Side-chain swaps in a nanobody against a Leuconostoc helix-turn-helix protein

The target is a helix-turn-helix domain-containing protein from Leuconostoc, or possibly one domain of it: MNRLKELREKQKISLAKLSKILKNKYSQNPSPQTLMRYEKEENQPRTDIFESLADYFDVDPEYLVGWSDIKRKNAQ

The starting binder is a 116-residue nanobody: QLQLVESGGGLVQAGGSMRLSCAASGSIANDAMGWHRQAPGKQRELVAAIFLTATKYDDSVKGRFTISRDNTKNTVYLQMNSLKVEDTAVYYCARSQGVNFPNAYWGQGTQVTVSS

The two are predicted to dock like this:
Amino acid sequence: MNRLKELREKQKISLAKLSKILKNKYSQNPSPQTLMRYEKEENQPRTDIFESLADYFDVDPEYLVGWSDIKRKNAQ
Amino acid sequence: QLQLVESGGGLVQAGGSMRLSCAASGSIANDAMGWHRQAPGKQRELVAAIFLTATKYDDSVKGRFTISRDNTKNTVYLQMNSLKVEDTAVYYCARSQGVNFPNAYWGQGTQVTVSS
């Protein structure tokens, strides 16, 4: 399972808030329902949205998809 | 109907290099793609996987193998360097909508034989 829901809930933000963050900071428009489907792995994001989520949460892509337990391998 | 066709296998000396290709009949851009291998008498095991920009490798191949893909050709590659006799196996390309490969679709496999 990916970590999108875990990361979002640790920041205590809603799907609607995350959708607004993506729109305002990254010029991307996934709806809250689309983000929910990403969390449930019912749909997969495009590469640009995936990279923006990893950037927003400050994690490596491998951590975001649950392939690594290391948030950022080279955090320096 | 989805088709996965592996190629590039064969015989190689230990320490050598080989590149496997997996051509898909349709788009793979948003799928989890991977290489698995099965040695005689062993279970099929994940070697490497790619999903969007994330990659994963079995510990036994880290630093030696590189997975990549070309979405314009719907093709996934496995570059294998510093090959060892224990890398001898049939290598299978896999495609799934999930990153842990649920209900994976498999290619026919390509034999890789590493001689000492």

The site on the target includes Thr47, Phe50, Pro61, Glu62 and Val65 in helices, and Met1, Glu41, Gln44, Pro45, Arg46 and Trp67 in loops. Numbering is sequential along each chain and follows no antibody scheme. All complexes here are modeled, and all binding outcomes are predictions rather than measurements. Each variant makes swaps in the incumbent, the best binder so far.

At the start, binder Asn30 in CDR1 hydrogen-bonds to the target's Pro45 backbone, and Phe51 in CDR2 rests against target Gln44, Val65 and Trp67. Does predicted binding rise after N30H/F51Y? No, it falls. His30 bonds instead to target Thr47 and Glu51, Tyr51 trades Gln44 for Pro61, and binder Leu52 loses Thr47. This rearrangement may fit less well, though neither swap can be singled out.

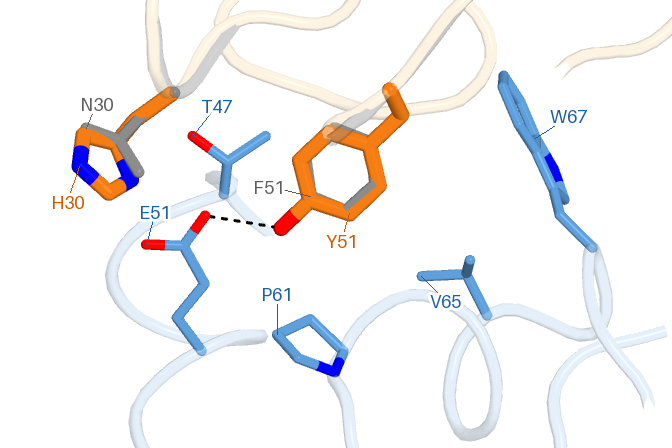
N30H/F51Y near target Thr47, Glu51, Pro61 and Trp67, with the old binder laid onto the new pose, old side chains gray, new ones orange and target residues blue. In every panel, a dashed line is a polar contact in that particular model; some don't hold up in repeat predictions, and the text doesn't count them.

Binder Phe51 and Lys56 both lean on target Trp67. True or false: F51I/K56V changes predicted binding very little? False; it deteriorates sharply. The variant cannot be placed with confidence, so lost cover for Trp67 by the shorter side chains is only a guess.

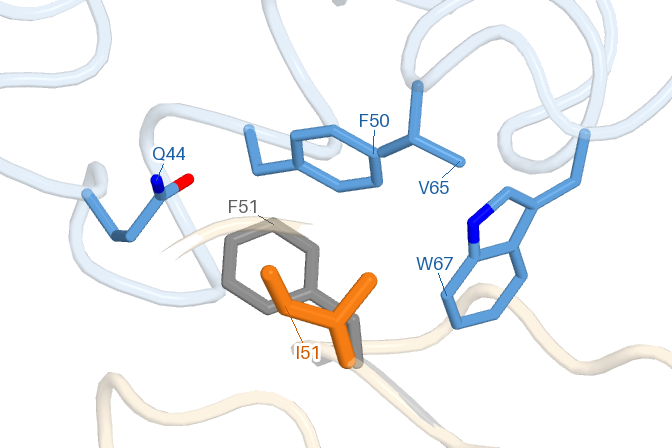
F51I beside target Gln44, Phe50, Val65 and Trp67.

Next to Phe51, binder Leu52 lies against target Pro45, Thr47 and Phe50. Weaker or stronger: the binder with F51Q/L52Y? Stronger, by prediction, and it becomes the incumbent. Gln51 hydrogen-bonds to target Gln44 while still touching Trp67, and Tyr52 bonds to the Pro45 backbone while covering Thr47 and Phe50. Together these gains seem to outweigh contacts lost by binder Asn30, Thr53 and Val99.

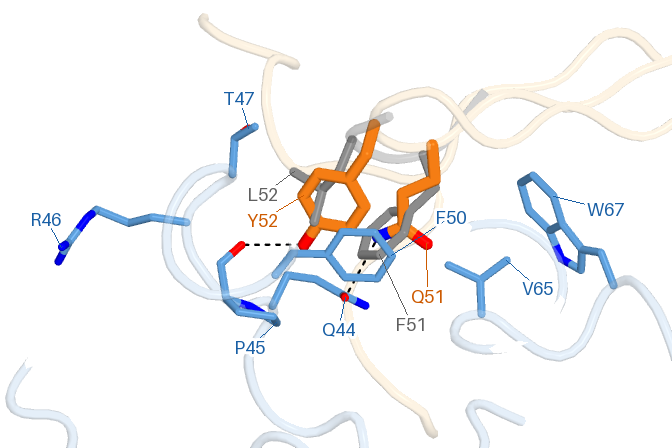
F51Q/L52Y among target Gln44, Pro45, Phe50 and Trp67.

Binder Tyr52 now holds the target's Pro45 backbone, and Val99 in CDR3 touches target Met1. Is predicted binding diminished in the Y52S/V99L variant? Yes, greatly. Ser52 keeps target Phe50 and bonds to Glu51 but gives up Pro45 and Thr47, while Leu99 meets target Glu41. Serine may be too small to replace the ring, although Leu99 could share the blame.

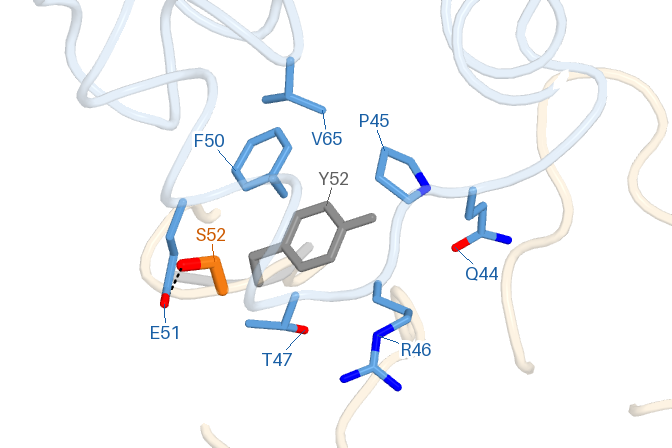
Y52S near target Pro45, Thr47, Phe50 and Glu51.

Binder Gln51 links target Gln44 and Trp67. Does Q51Y reduce the expected affinity? Yes, it seems to drop steeply. Tyr51 still bonds to Gln44, touches Trp67 and adds target Val65, so the contacts do not explain the loss.

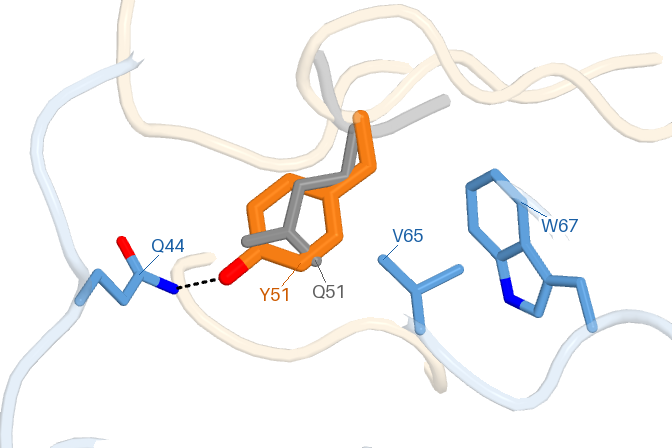
Q51Y beside target Gln44, Val65 and Trp67.

Binder Tyr52 spans target Pro45, Thr47 and Phe50. Does computed binding rise when Y52L restores the original leucine? No, it falls a long way. Leu52 touches Pro45 and Phe50 but loses Thr47 and has no hydroxyl for the backbone bond. This lone reversal suggests that tyrosine mattered in the earlier gain.

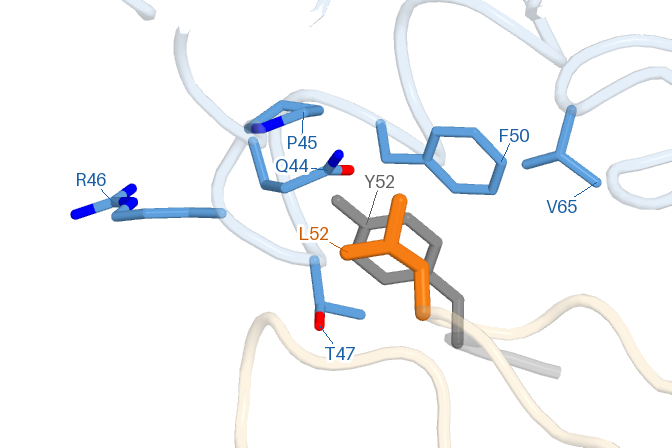
Y52L beside target Pro45, Thr47 and Phe50.

Binder Gly98 only grazes target Glu41 and Gln44, whereas Tyr52 bonds to target Pro45. True or false: Y52L/G98N leaves predicted binding much as it is? False; it deteriorates badly. Asn98 finds no lasting partner, the Pro45 bond disappears, and binder Gln51 loses its bond to Gln44. Leucine alone is costly enough to account for the result.

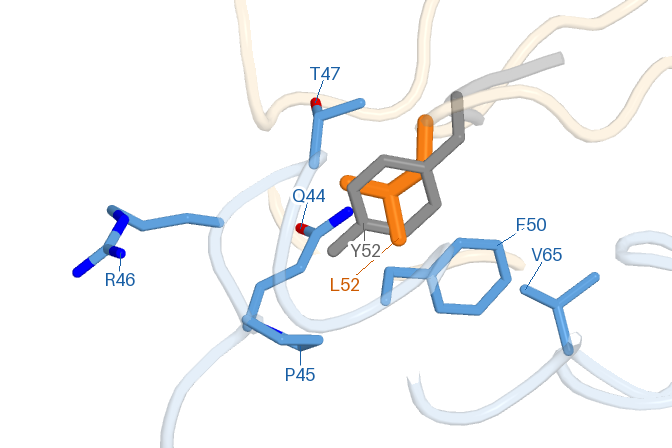
Y52L, from Y52L/G98N, near target Gln44, Pro45 and Phe50.

Binder Ala32 scarcely reaches target Trp67, while Tyr52 covers target Thr47 and Phe50. Weaker or stronger: the binder with A32M/Y52I? Much weaker in the prediction. Met32 does settle against Trp67, but Ile52 cannot bond to target Pro45, and binder Gln51 again loses its bond to target Gln44. Those losses probably dominate, leaving methionine's own effect unknown.

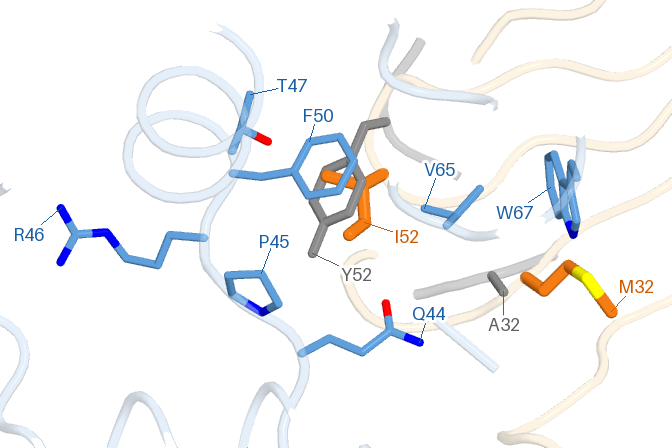
A32M/Y52I near target Gln44, Pro45, Phe50 and Trp67.

Binder Thr53 brushes target Pro61 and Glu62, and binder Phe101 brushes Glu41 and Gln44. Is modeled binding diminished in the T53I/F101R variant? Yes, it is. Ile53 rests on Pro61, but Arg101 makes no stable contact, even with acidic Glu41. An unpaired charge may be a liability, but the contacts give no clear cause.

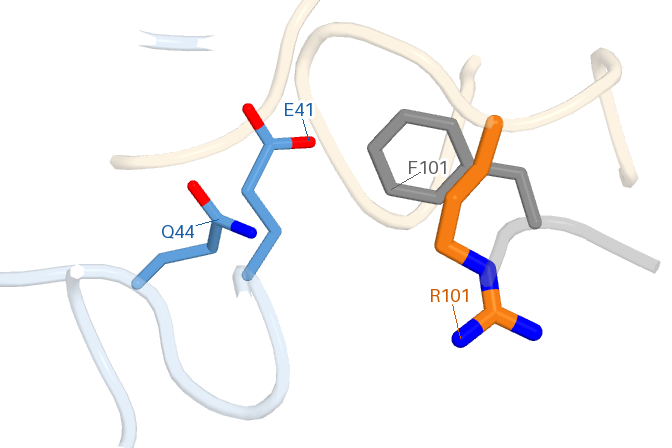
F101R near target Glu41 and Gln44.

Binder Tyr52 bonds to target Pro45, and Gly98 skims target Glu41. Does Y52H/G98E reduce the predicted affinity? No, it seems steady, and the incumbent stays. His52 keeps the Pro45 bond, adds one to target Thr47 and touches Arg46 and Phe50. Glu98 sits against the like-charged Glu41, while binder Gln97 and Val99 gain hydrogen bonds. Histidine, another ring that can donate a hydrogen bond, may stand in for tyrosine, though opposing effects could be cancelling.

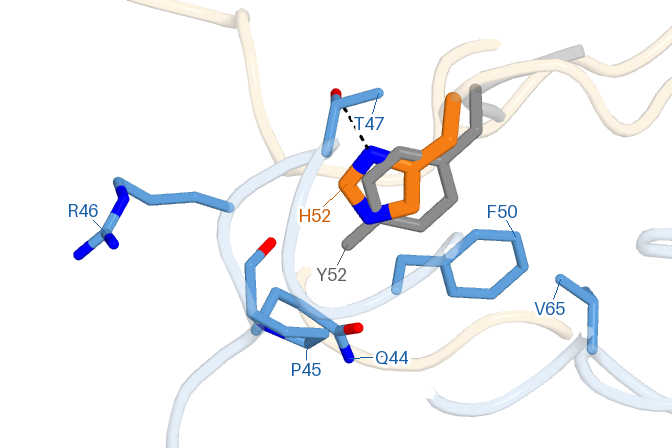
Y52H beside target Pro45, Arg46, Thr47 and Phe50.

In the incumbent, Asn30 hydrogen-bonds to target Thr47, and Gln51 to target Gln44. Does predicted binding rise after N30T/Q51L? No, it falls heavily. Thr30 makes only glancing contact, and Leu51 lies on target Val65 and Trp67 with no polar group for Gln44. Either lost bond could be responsible.

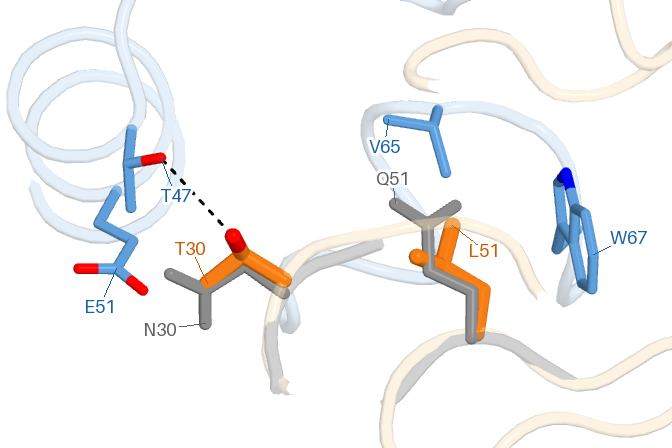
N30T/Q51L near target Thr47, Glu51, Val65 and Trp67, with the old binder laid onto the new pose.

Binder Gln51 and Tyr52 bond to target Gln44 and Pro45, respectively. True or false: Q51Y/Y52L hardly changes computed binding? False; it deteriorates, though less than with either swap alone. Tyr51 keeps a Gln44 bond, while Leu52 loses Pro45. Binder Val99 gains a backbone bond and packing with target Trp67, which may soften the loss.

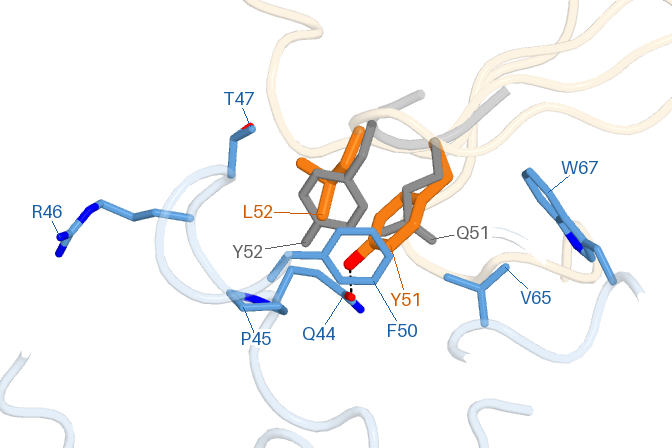
Q51Y/Y52L among target Gln44, Pro45, Phe50 and Trp67.

Binder Gly98 lies just within reach of target Glu41 and Gln44. Weaker or stronger: the binder with G98Y? Neither, by prediction, so glycine stays. Tyr98 forms no persistent contact, which probably explains why so large a ring matters so little.

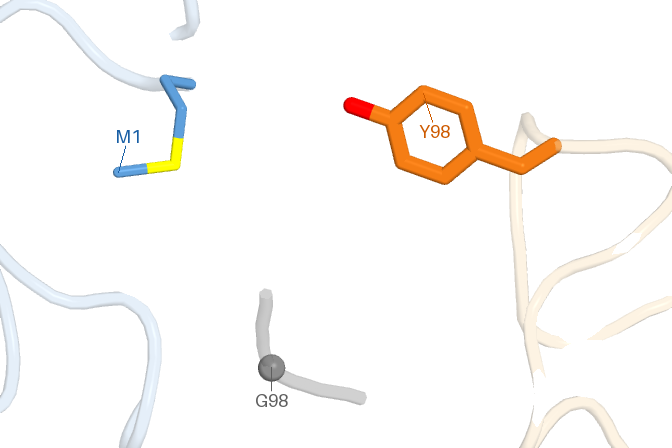
G98Y and target Met1, with the old binder laid onto the new pose.

Binder Asn30 still bonds to target Thr47. Is predicted binding diminished by N30T alone? No; it is enhanced, and this variant becomes the incumbent. Thr30 only skims the target from Gln44 to Thr47, so the contacts do not account for the gain. The result does point to Q51L as the likely problem in the earlier pair.

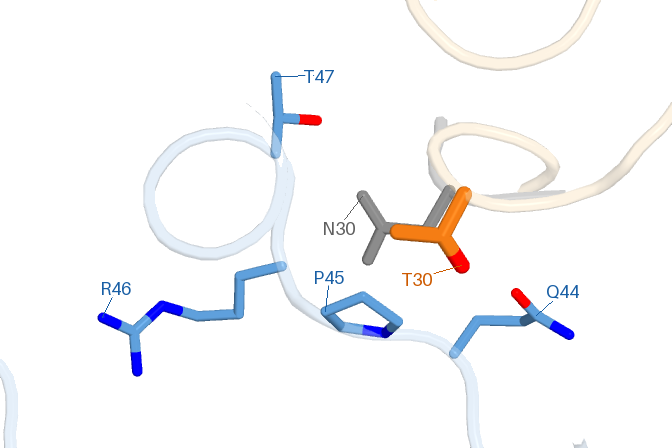
N30T beside target Gln44, Pro45, Arg46 and Thr47.

Binder Ala32 hardly meets target Trp67, and Val99 rests against target Met1 and Glu41. Does A32V/V99T reduce the expected affinity? No, it seems to increase, and both swaps join the incumbent. Val32 now presses on Trp67. The Thr99 side chain hydrogen-bonds to Glu41 and the backbones of target Met1 and Val65, while its own backbone bonds to Glu41 and Trp67. Binder Gln97 also gains a backbone bond to target Gln44. Threonine adds a hydroxyl to a valine-like shape, which plausibly suits these polar groups, but the credit belongs to the pair.

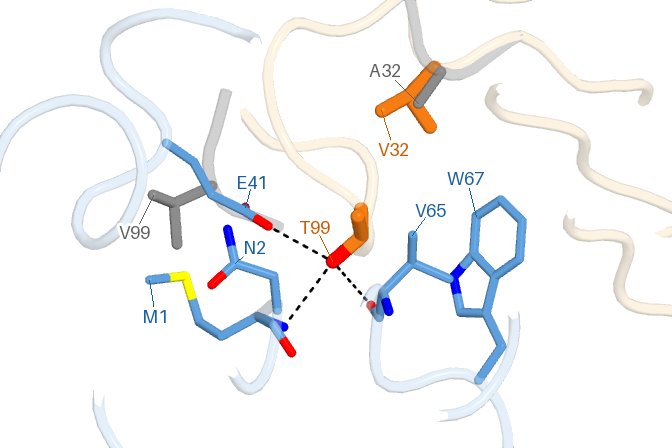
A32V/V99T near target Met1, Glu41, Val65 and Trp67, with the old binder laid onto the new pose.

Binder Tyr52 retains its bond to target Pro45 and its seat on Thr47 and Phe50. Does modeled binding rise after Y52F? No, it falls. Phe52 touches all three but makes no hydrogen bond. Since only the hydroxyl is removed, that bond very likely contributes.

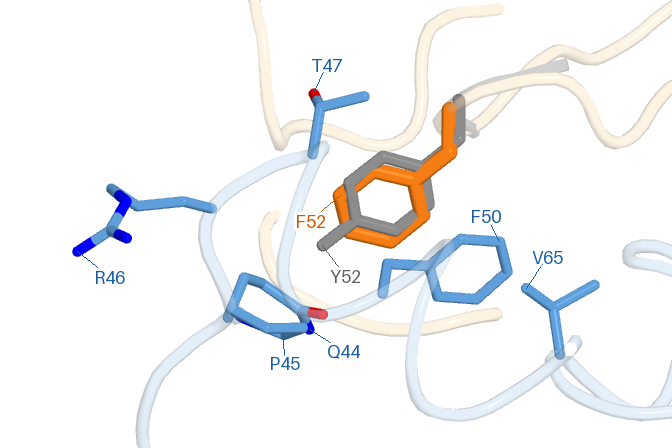
Y52F beside target Pro45, Thr47 and Phe50.

Binder Ala54 nestles among target Pro61, Glu62, Val65 and Trp67, and the backbone of binder Thr55 bonds to Glu62. True or false: A54N/T55M changes predicted binding very little? False; it deteriorates severely. No reliable pose emerges, so the cause is uncertain, but asparagine may be too large and polar for alanine's niche.

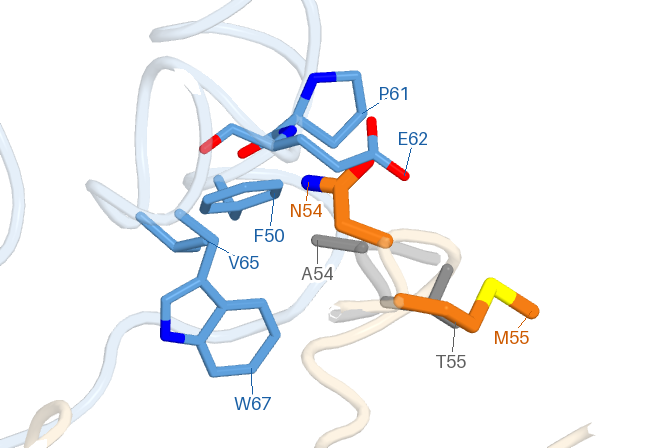
A54N/T55M near target Pro61, Glu62, Val65 and Trp67, with the variant laid onto the earlier design's pose.

Binder Gly98 remains in faint contact with target Glu41 and Gln44. Weaker or stronger: the binder with G98D? Weaker, by prediction. Asp98 brings a negative charge close to Glu41, suggesting repulsion. Glutamate here showed no net cost earlier, but it came in a different incumbent and alongside His52, which may have masked a penalty.

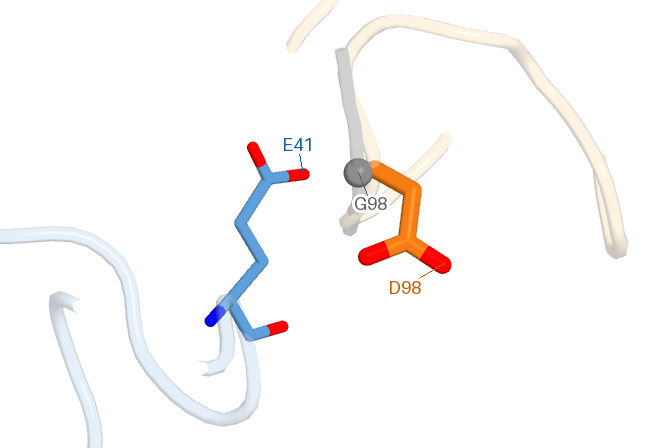
G98D beside target Glu41.

The best design carries N30T/A32V/F51Q/L52Y/V99T and is predicted to bind far better than the start, with a confidently modeled interface: QLQLVESGGGLVQAGGSMRLSCAASGSIATDVMGWHRQAPGKQRELVAAIQYTATKYDDSVKGRFTISRDNTKNTVYLQMNSLKVEDTAVYYCARSQGTNFPNAYWGQGTQVTVSS

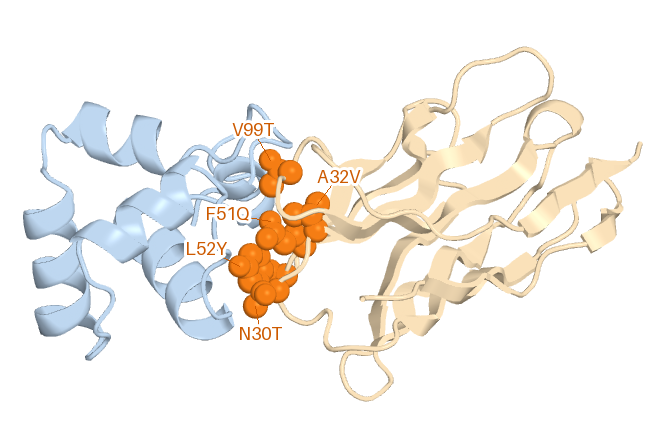
The whole final complex, with the target pale blue, the binder pale orange and side chains that differ from the start as orange spheres.

The predictions favor a binder whose CDR2 combines packing with well-placed hydrogen bonds. Position 51 does best with glutamine, reaching target Gln44 beside Trp67. Position 52 calls for a ring that can bond to the target's Pro45 backbone while covering Thr47 and Phe50, meaning tyrosine or possibly histidine. Binder Ala49, Ala54 and Lys56 surround target Trp67, and the backbones of binder Thr55 and Gln97 hold target Glu62 and Gln44. Valine at 32 and threonine at 99 are favored together, adding cover for Trp67 and a web of hydrogen bonds, and threonine helps at 30 for reasons that remain unclear.

The predictions argue against tyrosine and probably aliphatic residues at binder position 51, against side chains at 52 that miss the Pro45 bond, and against aspartate at 98 near target Glu41. Enlarging binder positions 54 and 55 together is also disfavored.